# Designing a minibinder against a spore coat protein U/FanG domain

How does a binder grip a surface made mostly of small or greasy side chains? This site, on a spore coat protein U/FanG domain-containing protein from Rhodocyclales, offers leucines, valines, alanines, a glycine, a proline and a threonine, but no charged side chain. Structure prediction supplies every pose and outcome here; none has been measured.

Target sequence: MRKPIRTLSGILALALSLTNAHAASTSTSFQVTATVGTACTVSAANLDYGTYNPLALLPTSVTTTVTVQCTLLAAYTVGLSAGSGSGATVAVRKMTKGGDTLAYSLYQDAAHLLVWGDSIGTDTIAGVGTGLAVPHVVYGQIPALQNVNAGSYSDTIVVSVNY

Starting binder: MERVRLRFSDGDFVEVRIYGDRLPRREREAFARRLARFIRGSGRYVRAHVYFRSEDLAVVLGYDRRNRPAAFVLDRRDWEVLAAREA

Structure prediction before any mutation:
Amino acid sequence: MRKPIRTLSGILALALSLTNAHAASTSTSFQVTATVGTACTVSAANLDYGTYNPLALLPTSVTTTVTVQCTLLAAYTVGLSAGSGSGATVAVRKMTKGGDTLAYSLYQDAAHLLVWGDSIGTDTIAGVGTGLAVPHVVYGQIPALQNVNAGSYSDTIVVSVNY
Amino acid sequence: MERVRLRFSDGDFVEVRIYGDRLPRREREAFARRLARFIRGSGRYVRAHVYFRSEDLAVVLGYDRRNRPAAFVLDRRDWEVLAAREA
Repeated sequence: MRKPIRTLSGILALALSLTNAHAASTSTSFQVTATVGTACTVSAANLDYGTYNPLALLPTSVTTTVTVQCTLLAAYTVGLSAGSGSGATVAVRKMTKGGDTLAYSLYQDAAHLLVWGDSIGTDTIAGVGTGLAVPHVVYGQIPALQNVNAGSYSDTIVVSVNY
Repeated sequence: MERVRLRFSDGDFVEVRIYGDRLPRREREAFARRLARFIRGSGRYVRAHVYFRSEDLAVVLGYDRRNRPAAFVLDRRDWEVLAAREA
């Protein structure tokens, strides 16, 4: 009988050689960090009422858009100044042509119930950043039956985003 | 902007506006209907604007009856709110 034990010892030595083939590993790590700051941008389209007819019985209503892009989840407010007209308020804004004035208003809503002003917590609008451009509609209205001189009236509104 | 208005059998409705994504109309309507049910189930919000950030993420602005916004980061696949913020 050939001694398969020597052949078995060779197989065992090969098996022990396979079990001794050990890949040791060692590891470490480093932290990667970044801070993403809060940021906002704002743009506004002009609001053009077109022709105001002082004899018309209905107000002249037009809309424009203020577009805000804030970083994701940033809370913000948007305020509209009273404008440049002498004696103007957010409740009664004034376009001017020389010494002449034409009263108008800017609202948060299509029903013209909520004045859009610049007092945070009172008459500003609130938003939360989406990381994308978010449109906010400005509802403009000129009250009917203002006896004003003909010509081109204008005003400048400062848009403020607080975040 | 795509606008979808959904009315419920009790006469209430939720308006959903969708921005940023070019989903087929059927998929936009199905999403808006599901969102309207979710918003209505909360009892707090009456209107929502949705901003699709990617195929997997949307940001939902829910508006209450006083027009106050809250933001929700929504996983579109699992319908899971990942983060939220009130204004």

The 87-residue binder meets the site mainly with its strands. Each variant is compared with the parent sequence, the best design so far. All mutations are in the binder, and target residues are labelled as such.

1. Problem: What does Glu80Arg, a charge reversal in strand 6, do? Solution: The variant is more likely to bind, by the model, and becomes the parent sequence. Neither side chain touches the target steadily, so the contacts leave the gain unexplained.

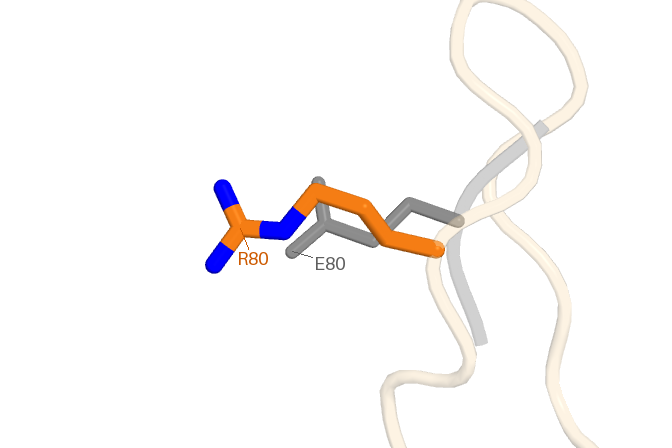
Glu80Arg, with no target residue close enough to draw; close-ups show old side chains in gray, new ones in orange and target residues in blue. Throughout, dashed lines are the polar contacts of just the one model drawn; the description keeps to bonds found in a majority of the models.

2. Problem: How does Leu61Ile, in strand 4, fare? Solution: By the model, binding is less likely. Both isomers rest against target Thr130, but binder Tyr51 and Arg53 lose touch with target Leu132, and Arg53 loses its hydrogen bond to the target Thr130 backbone. Branching nearer the main chain may shift the neighbouring fit.

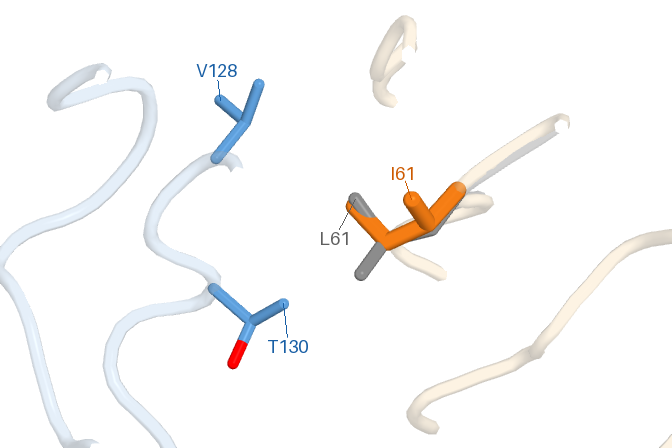
Leu61Ile beside target Val128 and Thr130.

3. Problem: What follows from Arg85Gly in strand 6? Solution: The model makes binding far less likely and finds no reliable placement. The arginine hydrogen-bonds to the backbone of target Leu73 and lies against target Leu73 and Val128. Glycine has no side chain for either job.

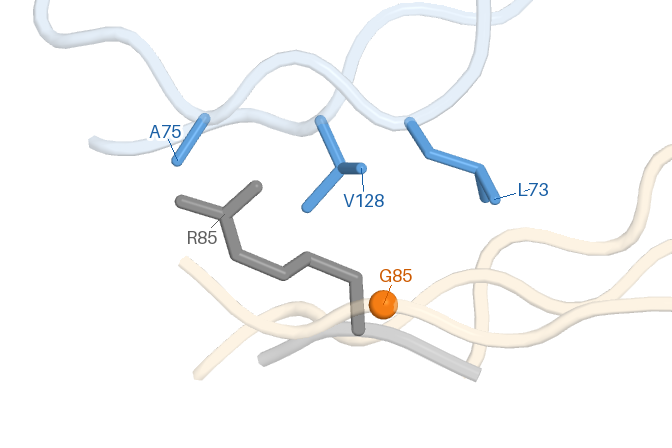
Arg85Gly beside target Leu73, Ala75 and Val128.

4. Problem: What is the effect of Tyr19Phe/Phe52His/Arg85Ser? Solution: This variant is far less likely to bind, by the model, and its position is uncertain. In the parent sequence, Tyr19 meets target Pro135 and Phe52 grazes target Leu132. Serine probably cannot reach arginine's partners, though three simultaneous mutations prevent assigning blame.

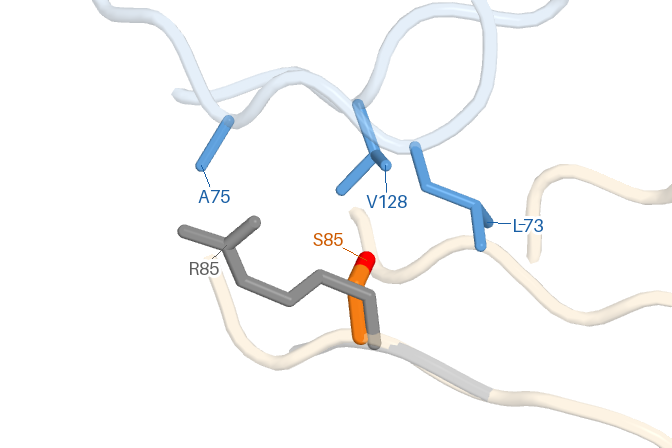
Arg85Ser, laid onto the parent's pose, with target Leu73, Ala75 and Val128.

5. Problem: Is the loop mutation Arg53Lys tolerated? Solution: The model rates it less likely to bind. Arginine hydrogen-bonds to the target Thr130 backbone and leans on target Leu132, while lysine holds no steady contact. Positive charge alone seems insufficient; the broad guanidinium group may matter.

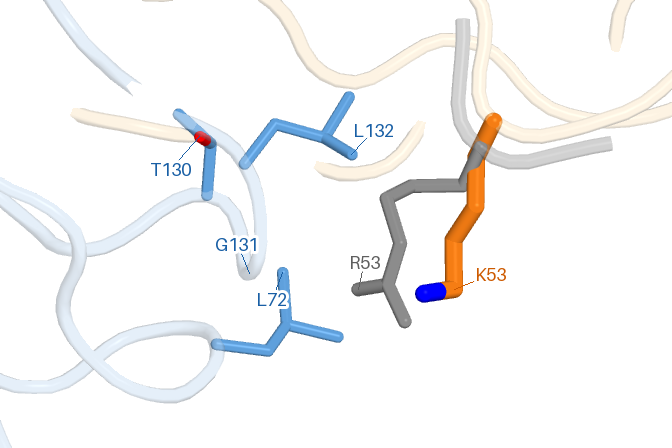
Arg53Lys beside target Leu72, Thr130, Gly131 and Leu132.

6. Problem: How does Arg85His compare? Solution: Binding becomes far less likely, by the model, with no dependable pose. Histidine can donate a hydrogen bond, but it is shorter and usually neutral, and may not span the gap to the target Leu73 backbone.

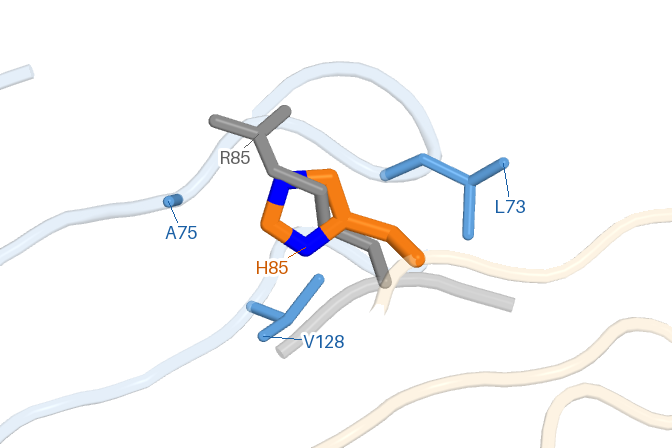
Arg85His with target Leu73, Ala75 and Val128.

7. Problem: What does Glu27Asn do in helix 1? Solution: The variant is far less likely to bind, by the model, which cannot place it confidently. Glu27 has no steady target contact, so the interface offers no explanation. Asparagine suits helices poorly and might unsettle the fold.

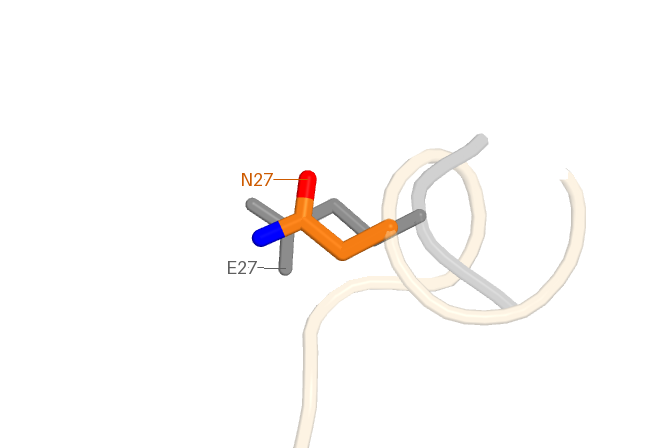
Glu27Asn, with no target residue within drawing range.

8. Problem: What comes of Leu61Glu/Ala71Ile/Glu86Asp? Solution: Modelled binding is far less likely, and no clear pose emerges. In the parent sequence, Leu61 sits on target Thr130, Ala71 sits on target Val128, and Glu86 only brushes that valine. A buried charge at 61 or crowding at 71 could be responsible, but neither is isolated.

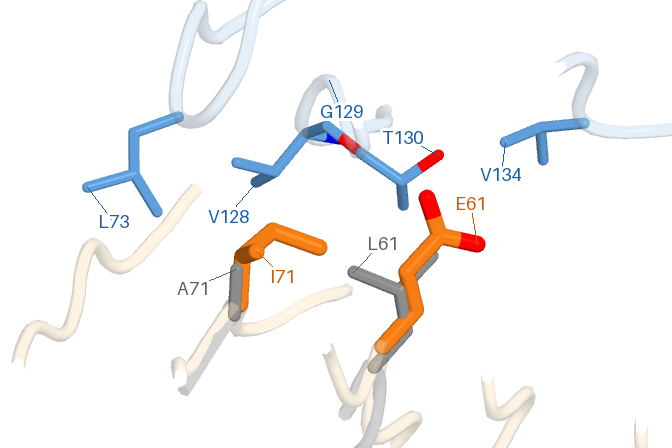
Ala71Ile and Leu61Glu, laid onto the parent's pose, with target Leu73, Val128, Gly129, Thr130 and Val134.

9. Problem: How does Tyr51Arg/Val73Leu/Ala87Leu perform? Solution: By the model, it is far less likely to bind and has no settled placement. The parent's Tyr51 covers target Thr130, Leu132 and Val134, its Val73 meets target Leu72 and Leu73, and its Ala87 skims the site around target Ala126. Replacing the ring with a charge may spoil the packing, as may either bulkier leucine.

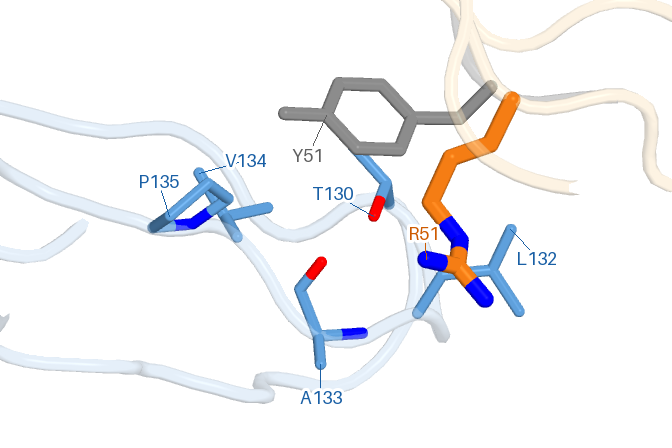
Tyr51Arg, laid onto the parent's pose, with target Thr130, Leu132, Ala133, Val134 and Pro135.

10. Problem: What happens with Arg85Trp? Solution: The model finds binding far less likely and the arrangement uncertain. Tryptophan offers nonpolar surface and a hydrogen-bond donor, but its rigid rings presumably cannot follow arginine's path along target Val128 and Leu73.

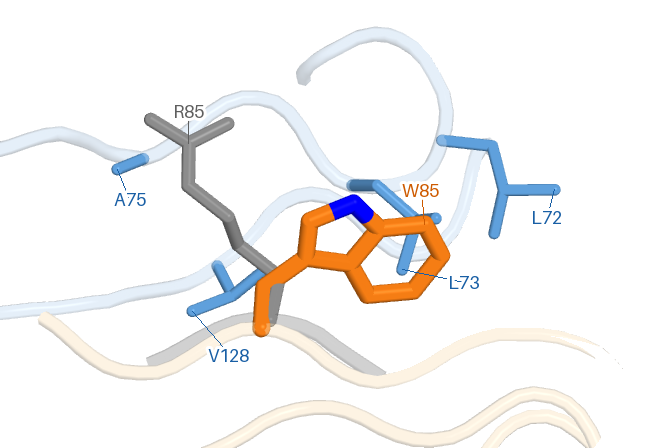
Arg85Trp, laid onto the parent's pose, with target Leu72, Leu73, Ala75 and Val128.

11. Problem: What does Arg53Glu change? Solution: It is far less likely to bind, by the model, and yields no trustworthy pose. Glutamate cannot donate arginine's hydrogen bond to the target Thr130 backbone. Lysine's milder loss suggests that charge also counts here.

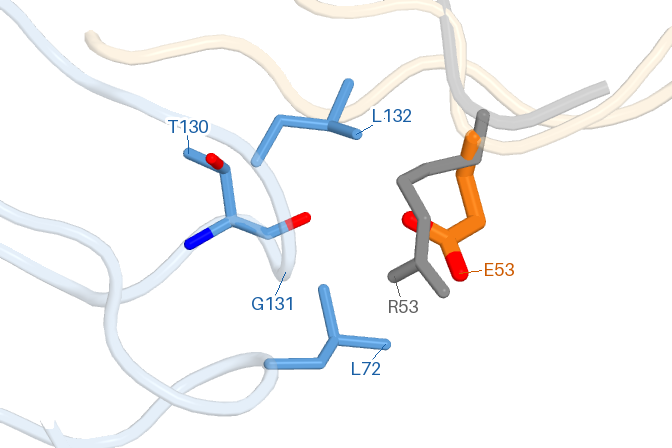
Arg53Glu with target Leu72, Thr130, Gly131 and Leu132.

12. Problem: Does Leu61Asn suit strand 4? Solution: Binding is far less likely, by the model, and the placement becomes unreliable. A polar amide replaces the hydrocarbon lying against target Thr130. Taken with the isoleucine result, this suggests that both nonpolar character and leucine's shape matter.

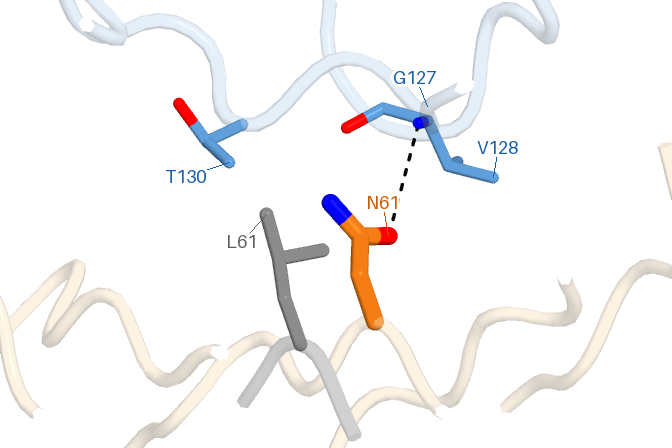
Leu61Asn beside target Gly127, Val128 and Thr130.

13. Problem: What does Tyr19Phe do alone, in strand 2? Solution: The variant is about as likely to bind, by the model, and the parent sequence stays. Either ring rests on target Pro135, so the hydroxyl appears dispensable. Variant 4's loss therefore probably comes from its other mutations.

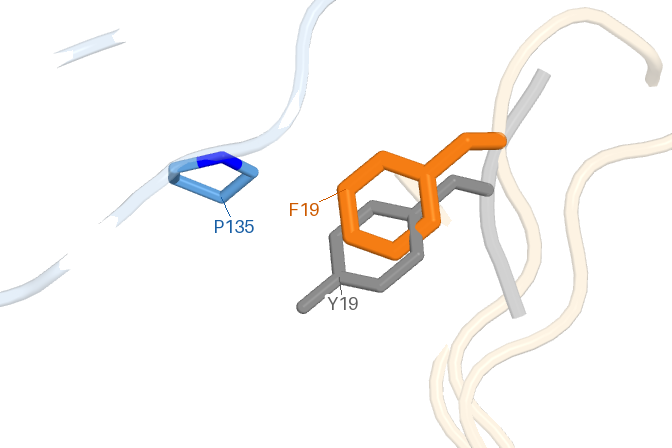
Tyr19Phe beside target Pro135.

14. Problem: Does Met1Ala, at the binder's N-terminus, matter? Solution: By the model, this variant is more likely to bind, and it becomes the parent sequence, retaining Glu80Arg. Neither residue contacts the target steadily, so the reason is unclear.

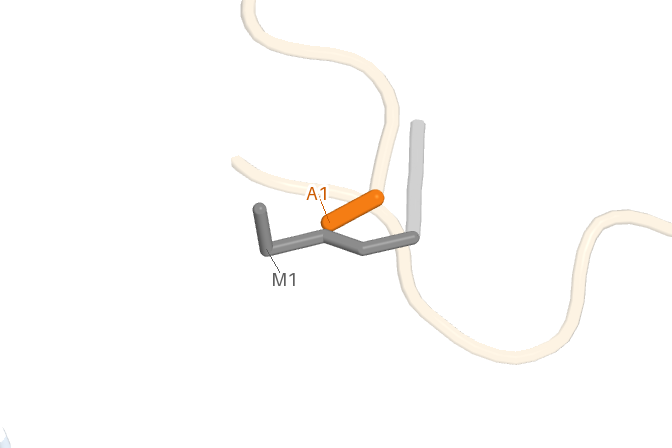
Met1Ala, with no target residue near enough to show.

15. Problem: What results from Ala30Gly/Ser42Asp/Leu82Val, in helix 1 and strand 6? Solution: The model judges binding far less likely. None of these positions touches the target steadily, before or after. Yet binder Arg53 leaves target Leu132 and binder Val73 leaves target Leu73, while binder Leu61 gains target Val128. The effect seems indirect, perhaps through glycine loosening the helix, though no mutation is isolated.

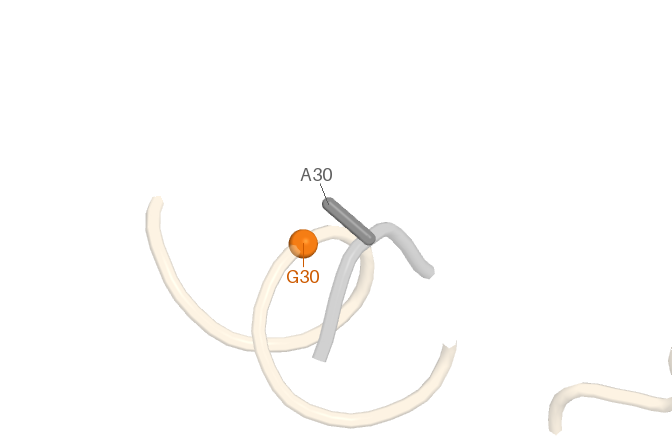
Ala30Gly, with no target residue close enough to draw.

16. Problem: How does Phe52Trp/Arg85Asp/Ala87Gly fare? Solution: It is far less likely to bind, by the model, with no convincing pose. Phe52 and Ala87 only graze the target in the parent sequence. Aspartate is short and cannot donate Arg85's hydrogen bond to target Leu73, making it a plausible but unproven cause.

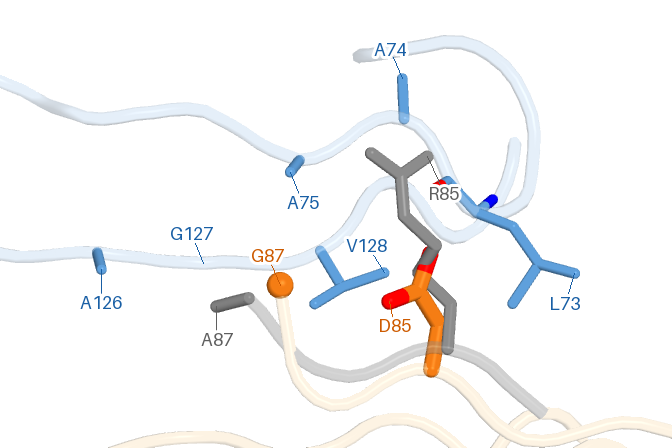
Arg85Asp and Ala87Gly with target Leu73, Ala74, Ala75, Ala126, Gly127 and Val128.

17. Problem: What does Gly20Asn/Asp21Ser/His49Glu, in a loop and strand 3, bring? Solution: Binding is more likely, by the model, and all three mutations join the parent sequence. None of the old residues touches the target steadily. Now Asn20 lies against target Leu132, Glu49 brushes target Val134 and Ser21 stays clear, while binder Val73 loses target Leu73. The added loop contact may help, but credit belongs to the set.

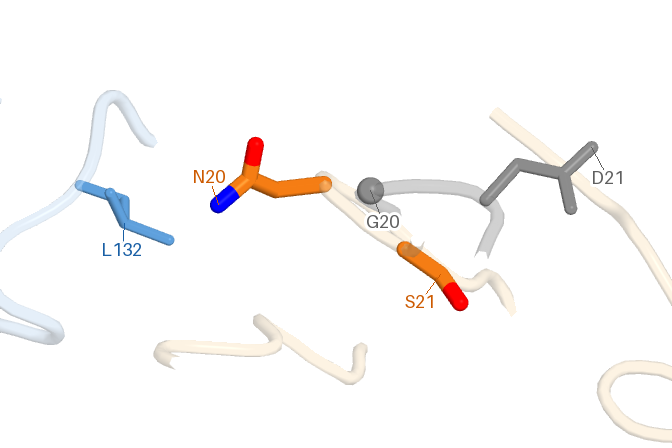
Gly20Asn and Asp21Ser beside target Leu132.

18. Problem: What is the effect of Arg53Glu/Val59Leu/Tyr63Phe? Solution: The model calls it far less likely to bind and cannot settle on a pose. In this parent sequence, Arg53 only skims target Leu72 and Thr130, Val59 nestles against both, and Tyr63 has no steady contact. Arg53Glu is costly alone in variant 11 and may be again, although leucine could also crowd position 59.

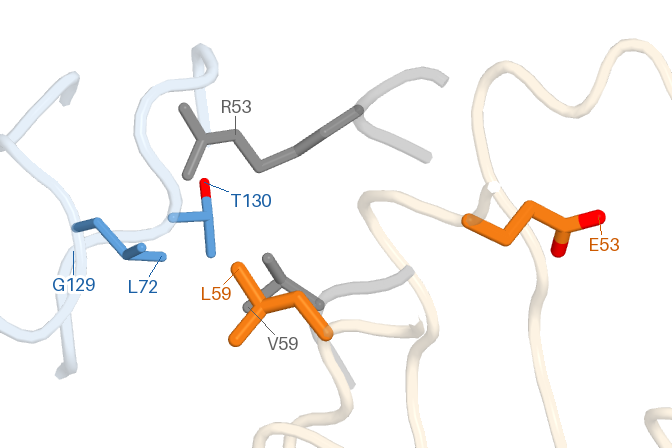
Val59Leu and Arg53Glu with target Leu72, Gly129 and Thr130.

The best design overall is variant 17, carrying Met1Ala/Gly20Asn/Asp21Ser/His49Glu/Glu80Arg. By the model, it is far more likely to bind than the starting design, and its interface is confidently predicted.

Final binder: AERVRLRFSDGDFVEVRIYNSRLPRREREAFARRLARFIRGSGRYVRAEVYFRSEDLAVVLGYDRRNRPAAFVLDRRDWRVLAAREA

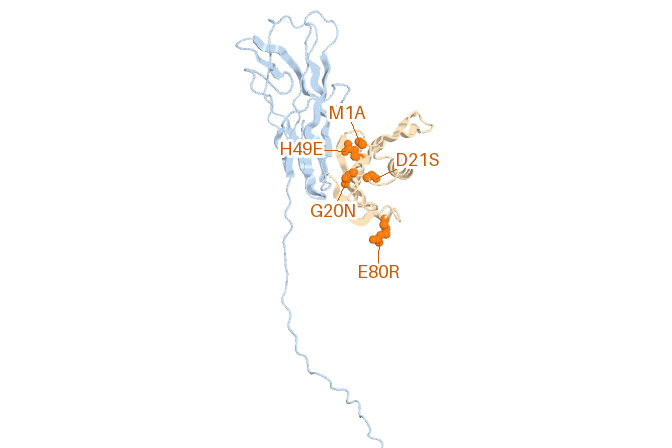
The whole final complex, with the target pale blue, the binder pale orange and side chains that differ from the start as orange spheres.

What does this target want? The predictions favor close, mostly nonpolar packing, anchored by binder Arg85, which lies along target Leu73 and Val128 and hydrogen-bonds to the Leu73 backbone. They favor leucine at binder position 61, against target Thr130 and Val134, and an aromatic ring at 19, against target Pro135.

Binder Tyr51 covers target Thr130, Leu132 and Val134, and binder Asn20 also reaches target Leu132. Compact binder residues complete the interface: Val59 and Val73 at target Leu72, Pro69 at target Ala126 and Gly127, and Ala71 at target Val128. None of these is varied alone, so their preferences are less certain.

In the binder, the predictions argue against replacing Arg85, placing polar residues or isoleucine at 61, and swapping Arg53 for lysine or glutamate, even though Arg53 ends up with little contact. They also suggest avoiding helix-weakening residues in helix 1, even where it makes no steady contact with the target.